Student: How does a binder grip a site that mixes acidic side chains, exposed backbone and a few greasy leucines? That is the problem posed by this WYL domain-containing protein from Candidatus Aeolococcaceae.

Target: MPTHDVTRVIESAVGERQVLRVTYAALDGTTATIEVEPLAIRFNKSKHRVLWVWSRRHGHVEELLWDGIEGAVPTGENFAPRPWIEPES

Starting nanobody: QVQLQESGGGSVQAGGSLKLSCAASGRTSSILLMGWFRQAPGQDREFVATIMSGGATSYADSVKGRFTISRDNAKNTGYLQMNSLKPEDTAVYYCAARDRNTGRLSDGFDYWGQGTQVTVSS

Co-folded model of the target and the binder:
């Protein structure tokens, strides 16, 4: 579980459409810092809590496993609303 | 701070099954990932499977469909069910765990067991 502070940052950024720099621990044990547009906090079809993001690097919607989020900092940039549909996972 | 102890290794004929256990002790409440790695003679240690505290899993291609990782967070124990074993699965199997580390930028696993031998004969 992310800390209360990290959770509050993400929830605010979803609501206010703030671009985030996220520190993310993947299932393979690697850690990355990524810039994302946070879209929604949901449960995916496998019943895992996720943050749905638009990945600025990859140009599409991705899921980040909630438990893997180790940090989040607003970049100071906001993003425009975009239509998106939750992908099949 | 966290100690890992593997059990359940042994010898089995090809096509057989084994279940490995990894008991974690110490300050286990911060464990994010539990994983299994293996090392065959003359080879580098290779990834087998991981499971996140929320239950999401990942597997090496060589074991998908044959191996199942699970964890019991209440018992601080991870498991690797190995079915349809092949001679190429012969290796020392290591349990590993990674703490949740808010704010650090480091890769890998923090704690390692001493290993348990799995031998699959044809």
């Amino acid at each position: 579980m992310p800390t209360h502070d990290v959770t509050r940052v993400i929830e605010s950024a979803v609501g206010e459409r703030q671009v985030l720099r996220v520190t993310y621990a993947a299932l393979d044990g690697t850690t990355a810092t990524i810039e994302v547009e946070p879209l929604a906090i949901r449960f995916n079809k496998s019943k895992h809590r996720v943050l749905w993001v638009w990945s600025r690097r990859h140009g599409h919607v991705e899921e980040l496993l909630w438990d893997g989020i180790e940090g989040a900092v607003p970049t100071g940039e906001n993003f425009a609303p975009r239509p998106w549909i939750e992908p099949e996972s | 701070q966290v100690q890992l102890q593997e059990s359940g290794g042994g010898s089995v004929q090809a096509g057989g099954s084994l279940k490995l256990s990894c008991a974690a002790s110490g300050r286990t409440s911060s464990i994010l990932l539990m994983g299994w790695f293996r090392q065959a003679p003359g080879q580098d240690r290779e990834f087998v499977a991981t499971i996140m505290s929320g239950g999401a899993t990942s597997y090496a291609d060589s074991v998908k469909g044959r191996f199942t990782i699970s964890r019991d967070n209440a018992k601080n124990t991870g498991y690797l069910q190995m079915n349809s074993l092949k001679p190429e699965d012969t290796a020392v199997y290591y349990c590993a765990a990674r703490d949740r580390n808010t704010g650090r930028l480091s890769d890998g696993f923090d704690y390692w067991g001493q290993g348990t031998q799995v031998t699959v004969s044809s």

Tutor: Charges and backbone need well-placed polar partners, while leucines need nonpolar cover. Every structure here is predicted, and the verdicts on binding are computed from those structures, not measured. Numbering runs sequentially along each chain, with no antibody scheme.

Student: The first step makes G54A and G55V in the binder's CDR2. The backbone of G54 hydrogen-bonds to target D67, and G55 grazes target H48. What happens?

Tutor: The pair ranks worse than the starting design, which remains the incumbent. V55 rests against H48, but A54 loses the bond to D67, and binder A56 leaves target L27. The added bulk may shift the turn, though neither replacement is tested alone.

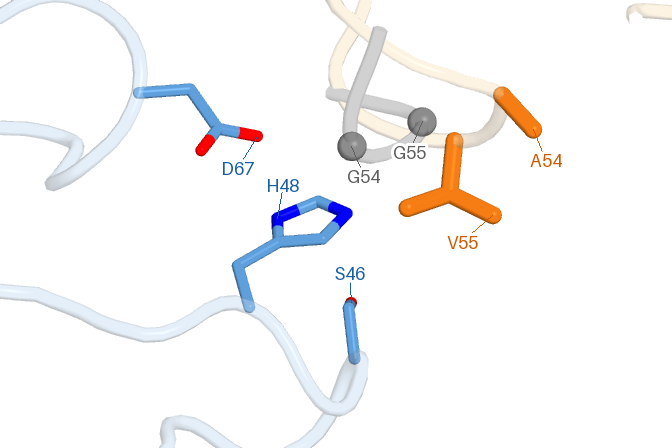
G54A and G55V near target S46, H48 and D67, with old side chains gray, new ones orange and target residues blue. Each close-up shows one of several predicted models, with close polar atoms joined by dashes; the text follows the consensus of the predictions, so the two can differ.

Student: What about S53Y with G55S? In the same loop, S53 hydrogen-bonds to target D67.

Tutor: Predicted affinity falls. Y53 only brushes D67, and S55 stays marginal at target H48. Tyrosine keeps a hydroxyl, but probably holds it too far out to replace serine's.

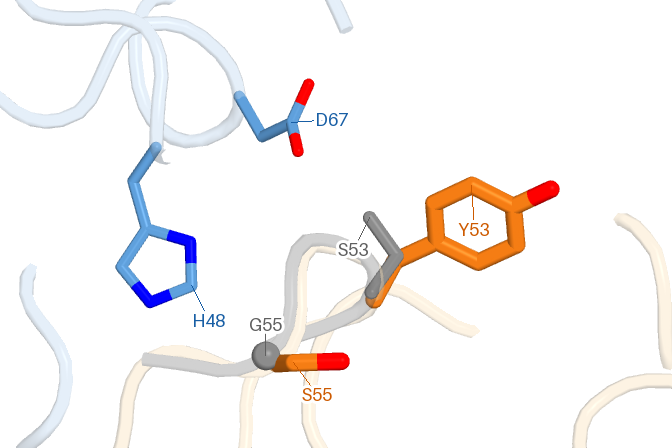
S53Y and G55S beside target H48 and D67.

Student: Next come S53K and R98T. Besides the serine's bond, this involves R98 in CDR3, which hydrogen-bonds to target T31 and forms a salt bridge with target E70.

Tutor: This ranks far worse, and the complex cannot be modelled reliably. Changing two polar anchors at once may be too much, but I cannot divide the blame.

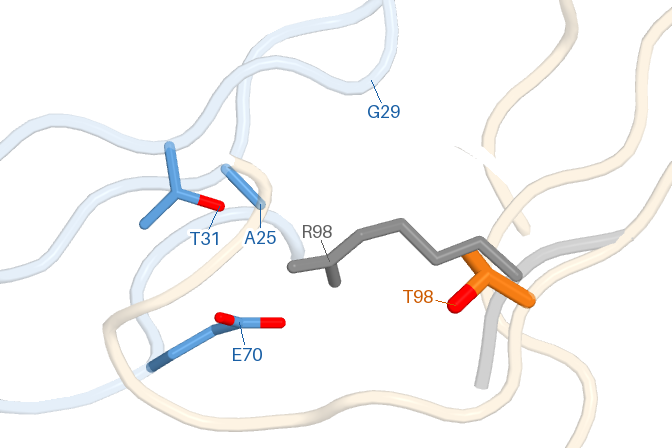
R98T laid onto the earlier design's pose, near target A25, G29, T31 and E70.

Student: And L32M alone? This CDR1 leucine leans on target D67.

Tutor: It is predicted to be harmful. Methionine skims target A25, D67, G68 and E70 without settling against any. Perhaps the branched leucine fills that space better than a flexible chain.

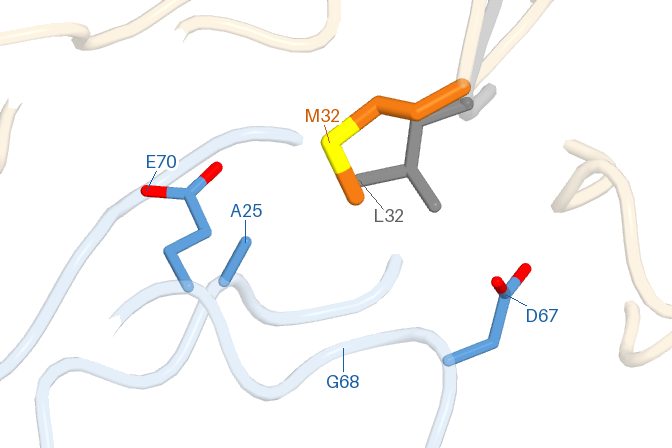
L32M among target A25, D67, G68 and E70.

Student: Now A56H with S106I. A56 in CDR2 nestles against target L27, H48 and L65, while the backbone of S106 in CDR3 bonds to target T31.

Tutor: Predicted affinity falls steeply, and no dependable binding geometry emerges. Histidine may crowd the alanine's niche, or isoleucine may disturb CDR3.

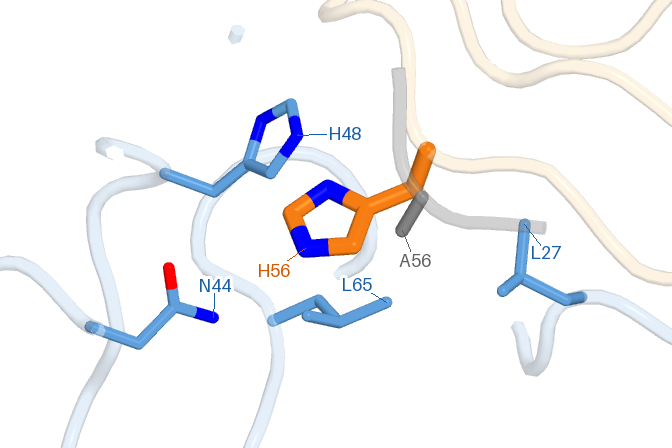
A56H with target L27, N44, H48 and L65.

Student: How does T50G fare? T50 in CDR2 touches target L27 and hydrogen-bonds to its backbone.

Tutor: It ranks worse. Glycine gives up the bond and most of the contact. Binder F47 now meets target L27 and D28, but binder M52 loses target L65 and G68, and A56 loses L27. The threonine seems to help seat the whole loop.

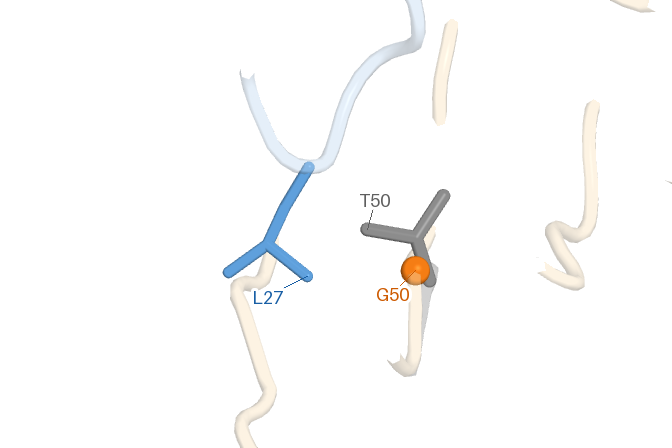
T50G next to target L27.

Student: This step pairs D99L with L105D in CDR3. D99 lies at the fringe of target E70, and L105 rests on target T23.

Tutor: The pair ranks better and becomes the incumbent. Both new residues make only faint contact, L99 with E70 and D105 with target T23, T31 and T33. Binder R98 gains target G29, while binder R100 loses a bond to target M1. Removing an acid near E70 may ease repulsion, but the contacts do not explain the gain clearly.

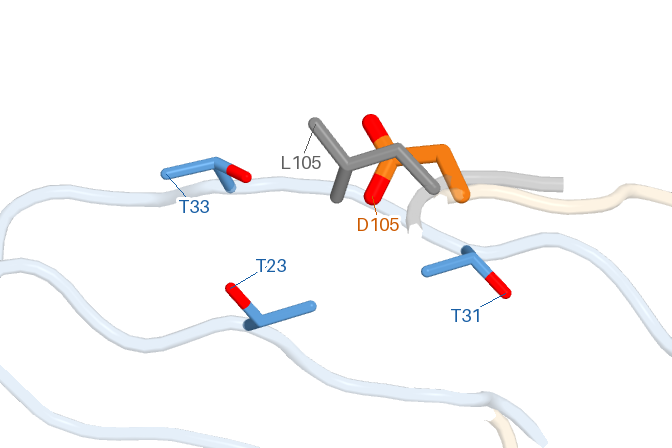
L105D near target T23, T31 and T33.

Student: Then D107G? That CDR3 aspartate touches target T30 and bonds to the backbone of target T31.

Tutor: It is predicted to be harmless, ranking about level, and the incumbent stays. Glycine just grazes target G29, which binder R98 no longer rests against. The aspartate's contacts appear dispensable.

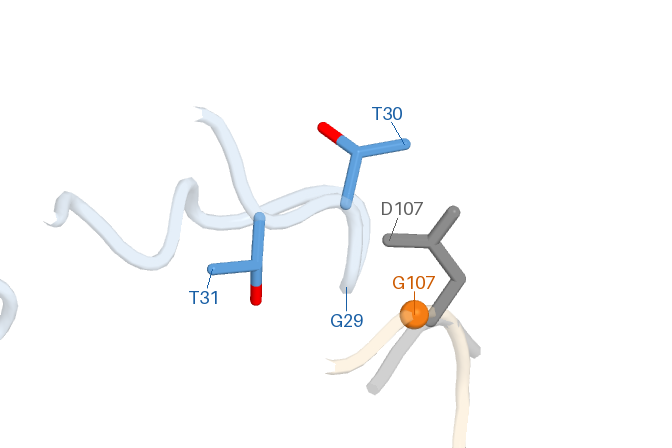
D107G beside target G29, T30 and T31.

Student: Consider A56V with G108S. A56 occupies its niche by target L27, H48 and L65, and G108 in CDR3 pairs backbone to backbone with target G29.

Tutor: The design ranks far worse, with no trustworthy model of the complex. Both small residues lie close against the target, so either enlargement could clash. Position 56 again changes in company, leaving its role unproven.

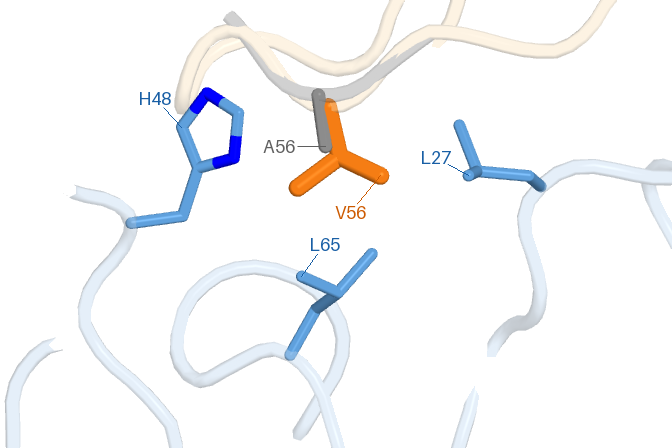
A56V laid onto the earlier design's pose, near target L27, H48 and L65.

Student: What does R98K do? The arginine currently touches target G29, bonds to T31 and bridges to E70.

Tutor: Predicted affinity rises, and this is the new incumbent. Lysine gives up the salt bridge, keeps the T31 bond and adds one to the G29 backbone. Binder D105 gains a bond to target T33 and binder F109 meets G29, although S106 loses its T31 bond. The compact amine may fit this backbone edge better than arginine's broad tip.

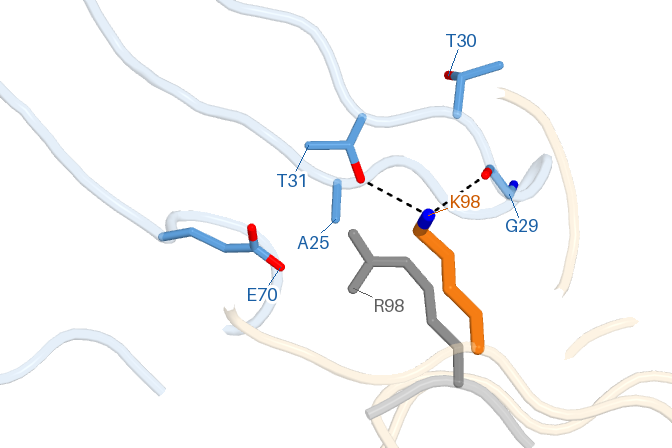
R98K with target A25, G29, T30, T31 and E70.

Student: Next are G54R and D107N. G54 bonds through its backbone to target D67, and D107 now only brushes target G29 and T30.

Tutor: Together they are predicted to be helpful, and both join the incumbent. R54 keeps the backbone bond and lies against target M1 and D67, while binder S53 adds a backbone bond to D67. N107 stays peripheral. The new contacts point to arginine, whose charge suits an acidic neighbor, but dropping the acid at 107 could also contribute.

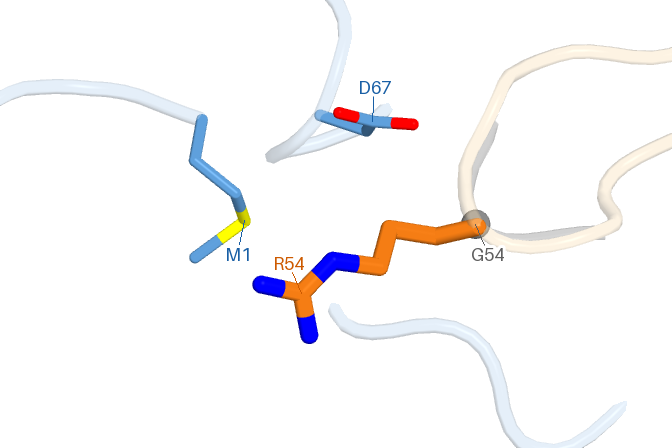
G54R beside target M1 and D67.

Student: What about S53T with G103V? S53 now holds target D67 through both side chain and backbone, and G103 in CDR3 skims target T23.

Tutor: That ranks worse. Neither new residue keeps a stable contact. Threonine has a hydroxyl too, so its extra methyl may spoil the geometry, unless the valine is responsible.

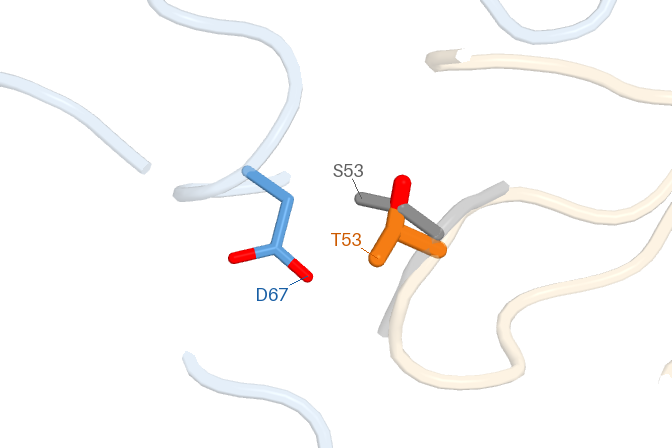
S53T near target D67.

Student: And N107G with F109Y, both in CDR3? N107 lightly touches target G29 and T30, while F109 rests on G29.

Tutor: Predicted affinity falls. G107 is similarly peripheral, Y109 makes only glancing contact with target L27, D28 and G29, and binder T50 loses its bond to L27. Glycine at 107 is tolerated in an earlier design, so I suspect the tyrosine's added hydroxyl.

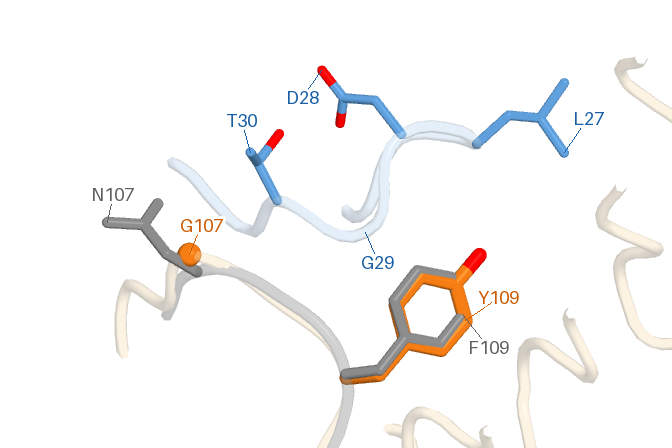
N107G and F109Y with target L27, D28, G29 and T30.

Student: Now S53G and G103L, again changing the serine on target D67 and the glycine near target T23.

Tutor: These are predicted to be very harmful. G53 has no lasting contact, and binder R100 loses the salt bridge it makes with D67 in the incumbent. L103 merely skims target T23, E70 and G71. A loosened network around D67 is a plausible cause.

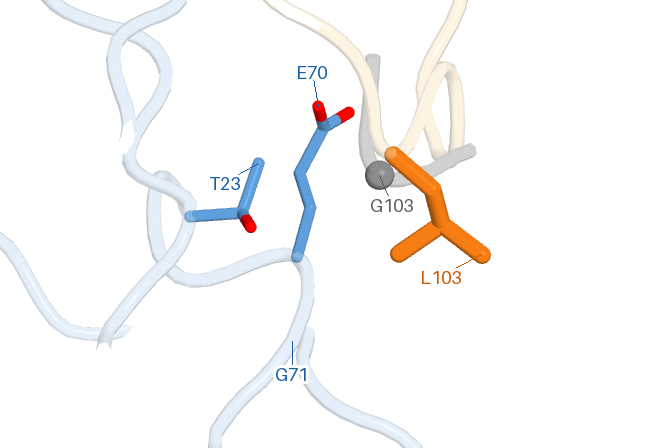
G103L near target T23, E70 and G71.

Student: How about N101F? This CDR3 asparagine bonds through its backbone to target E70.

Tutor: It ranks worse. The bond survives, and the ring adds contact with target T23, T31 and E70, so the contacts do not explain the decline. Covering polar groups with a ring that cannot hydrogen-bond may carry a cost.

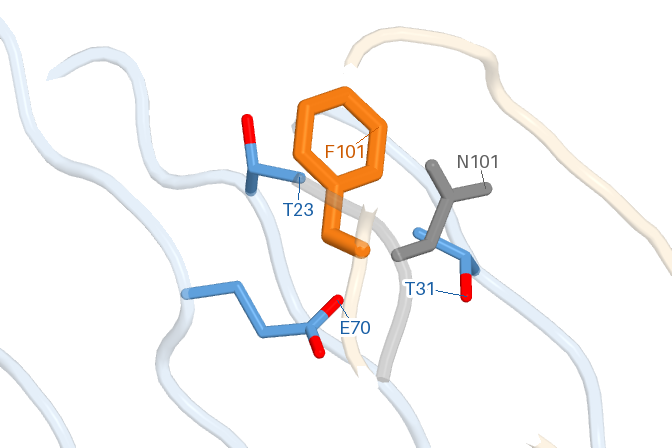
N101F among target T23, T31 and E70.

Student: This step combines L32M and S53L. L32 now only grazes target A25, D67 and E70, while S53 bonds to D67.

Tutor: Predicted affinity falls sharply. M32 brushes target M1, D67 and G68, and L53 makes no steady contact. Binder K98 loses its bond to target T31, and R100 its bridge to D67. L32M is unfavorable alone in the starting design, and losing the serine's hydroxyl probably compounds it.

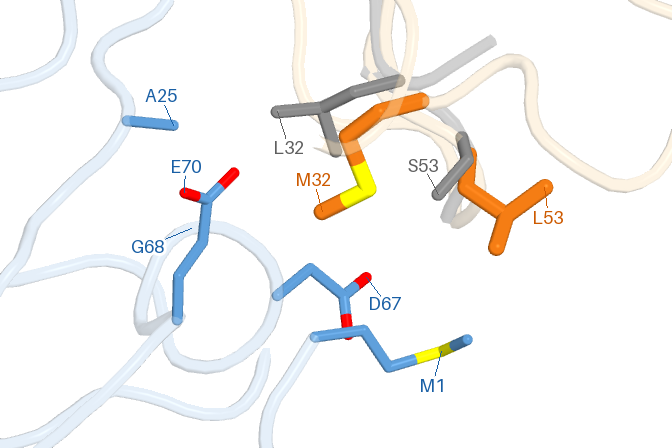
L32M and S53L with target M1, A25, D67, G68 and E70.

Student: What of T50S with N101S? T50 bonds to the backbone of target L27, and N101's backbone bonds to target E70.

Tutor: The pair ranks worse. Both bonds persist, S101 adds another to E70, and binder M52 gains target A26. Those contacts leave the result unexplained, and show that an extra hydrogen bond need not improve a prediction.

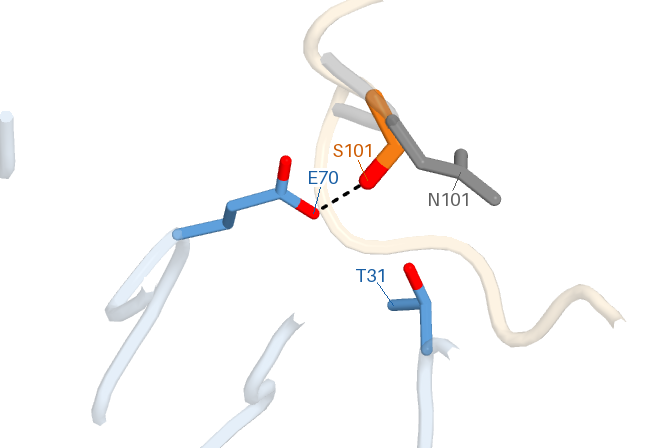
N101S beside target T31 and E70.

Student: And R100S? This CDR3 arginine bonds to the backbone of target D67 and forms a salt bridge with its side chain.

Tutor: The replacement is predicted to be harmful. Serine only grazes target E70, and binder S53 also loses its bonds to D67. The arginine probably steadies an arrangement shared by CDR2 and CDR3.

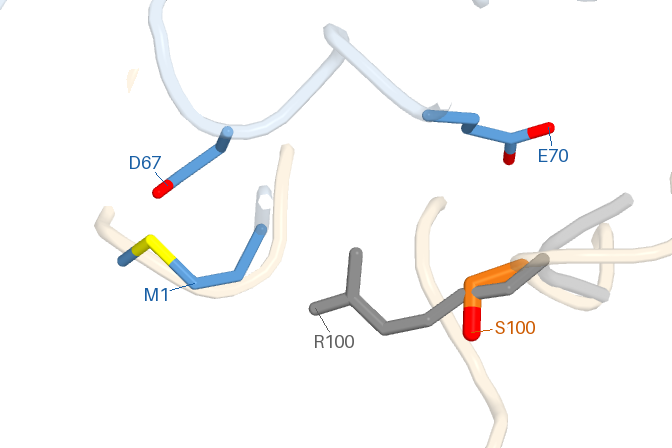
R100S near target M1, D67 and E70.

Student: Which design is best overall?

Tutor: The incumbent carrying G54R, R98K, D99L, L105D and D107N. It ranks far better than the start, and its interface is predicted with confidence.

Final nanobody: QVQLQESGGGSVQAGGSLKLSCAASGRTSSILLMGWFRQAPGQDREFVATIMSRGATSYADSVKGRFTISRDNAKNTGYLQMNSLKPEDTAVYYCAAKLRNTGRDSNGFDYWGQGTQVTVSS

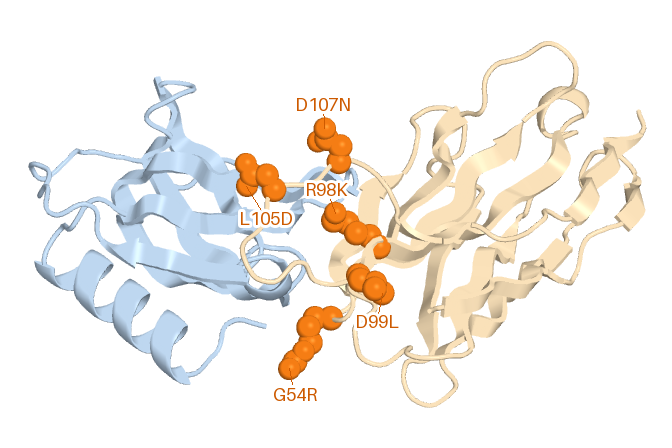
The final complex, with the target pale blue, the binder pale orange and side chains that differ from the start as orange spheres.

Student: So what does this target want from a binder?

Tutor: The predictions favor surrounding target D67 with hydrogen-bond donors and positive charge, here binder S53, R54 and R100. Every design that replaces S53 ranks worse, although each carries a second change.

Around target L27 and L65, they favor close nonpolar cover from binder L33, M52 and A56, with T50 bonding to the L27 backbone. Along target G29 to T33, they favor polar partners: lysine at binder 98, the backbones of S106 and G108, and D105, with F109 against G29. Binder N101 meets target E70 through its backbone, while position 107 appears more forgiving.

They disfavor stripping the side chains at binder 50 or 100, methionine at 32 and phenylalanine at 101. Enlarging 56, 103 or 108 also looks risky, though that evidence comes only from paired replacements.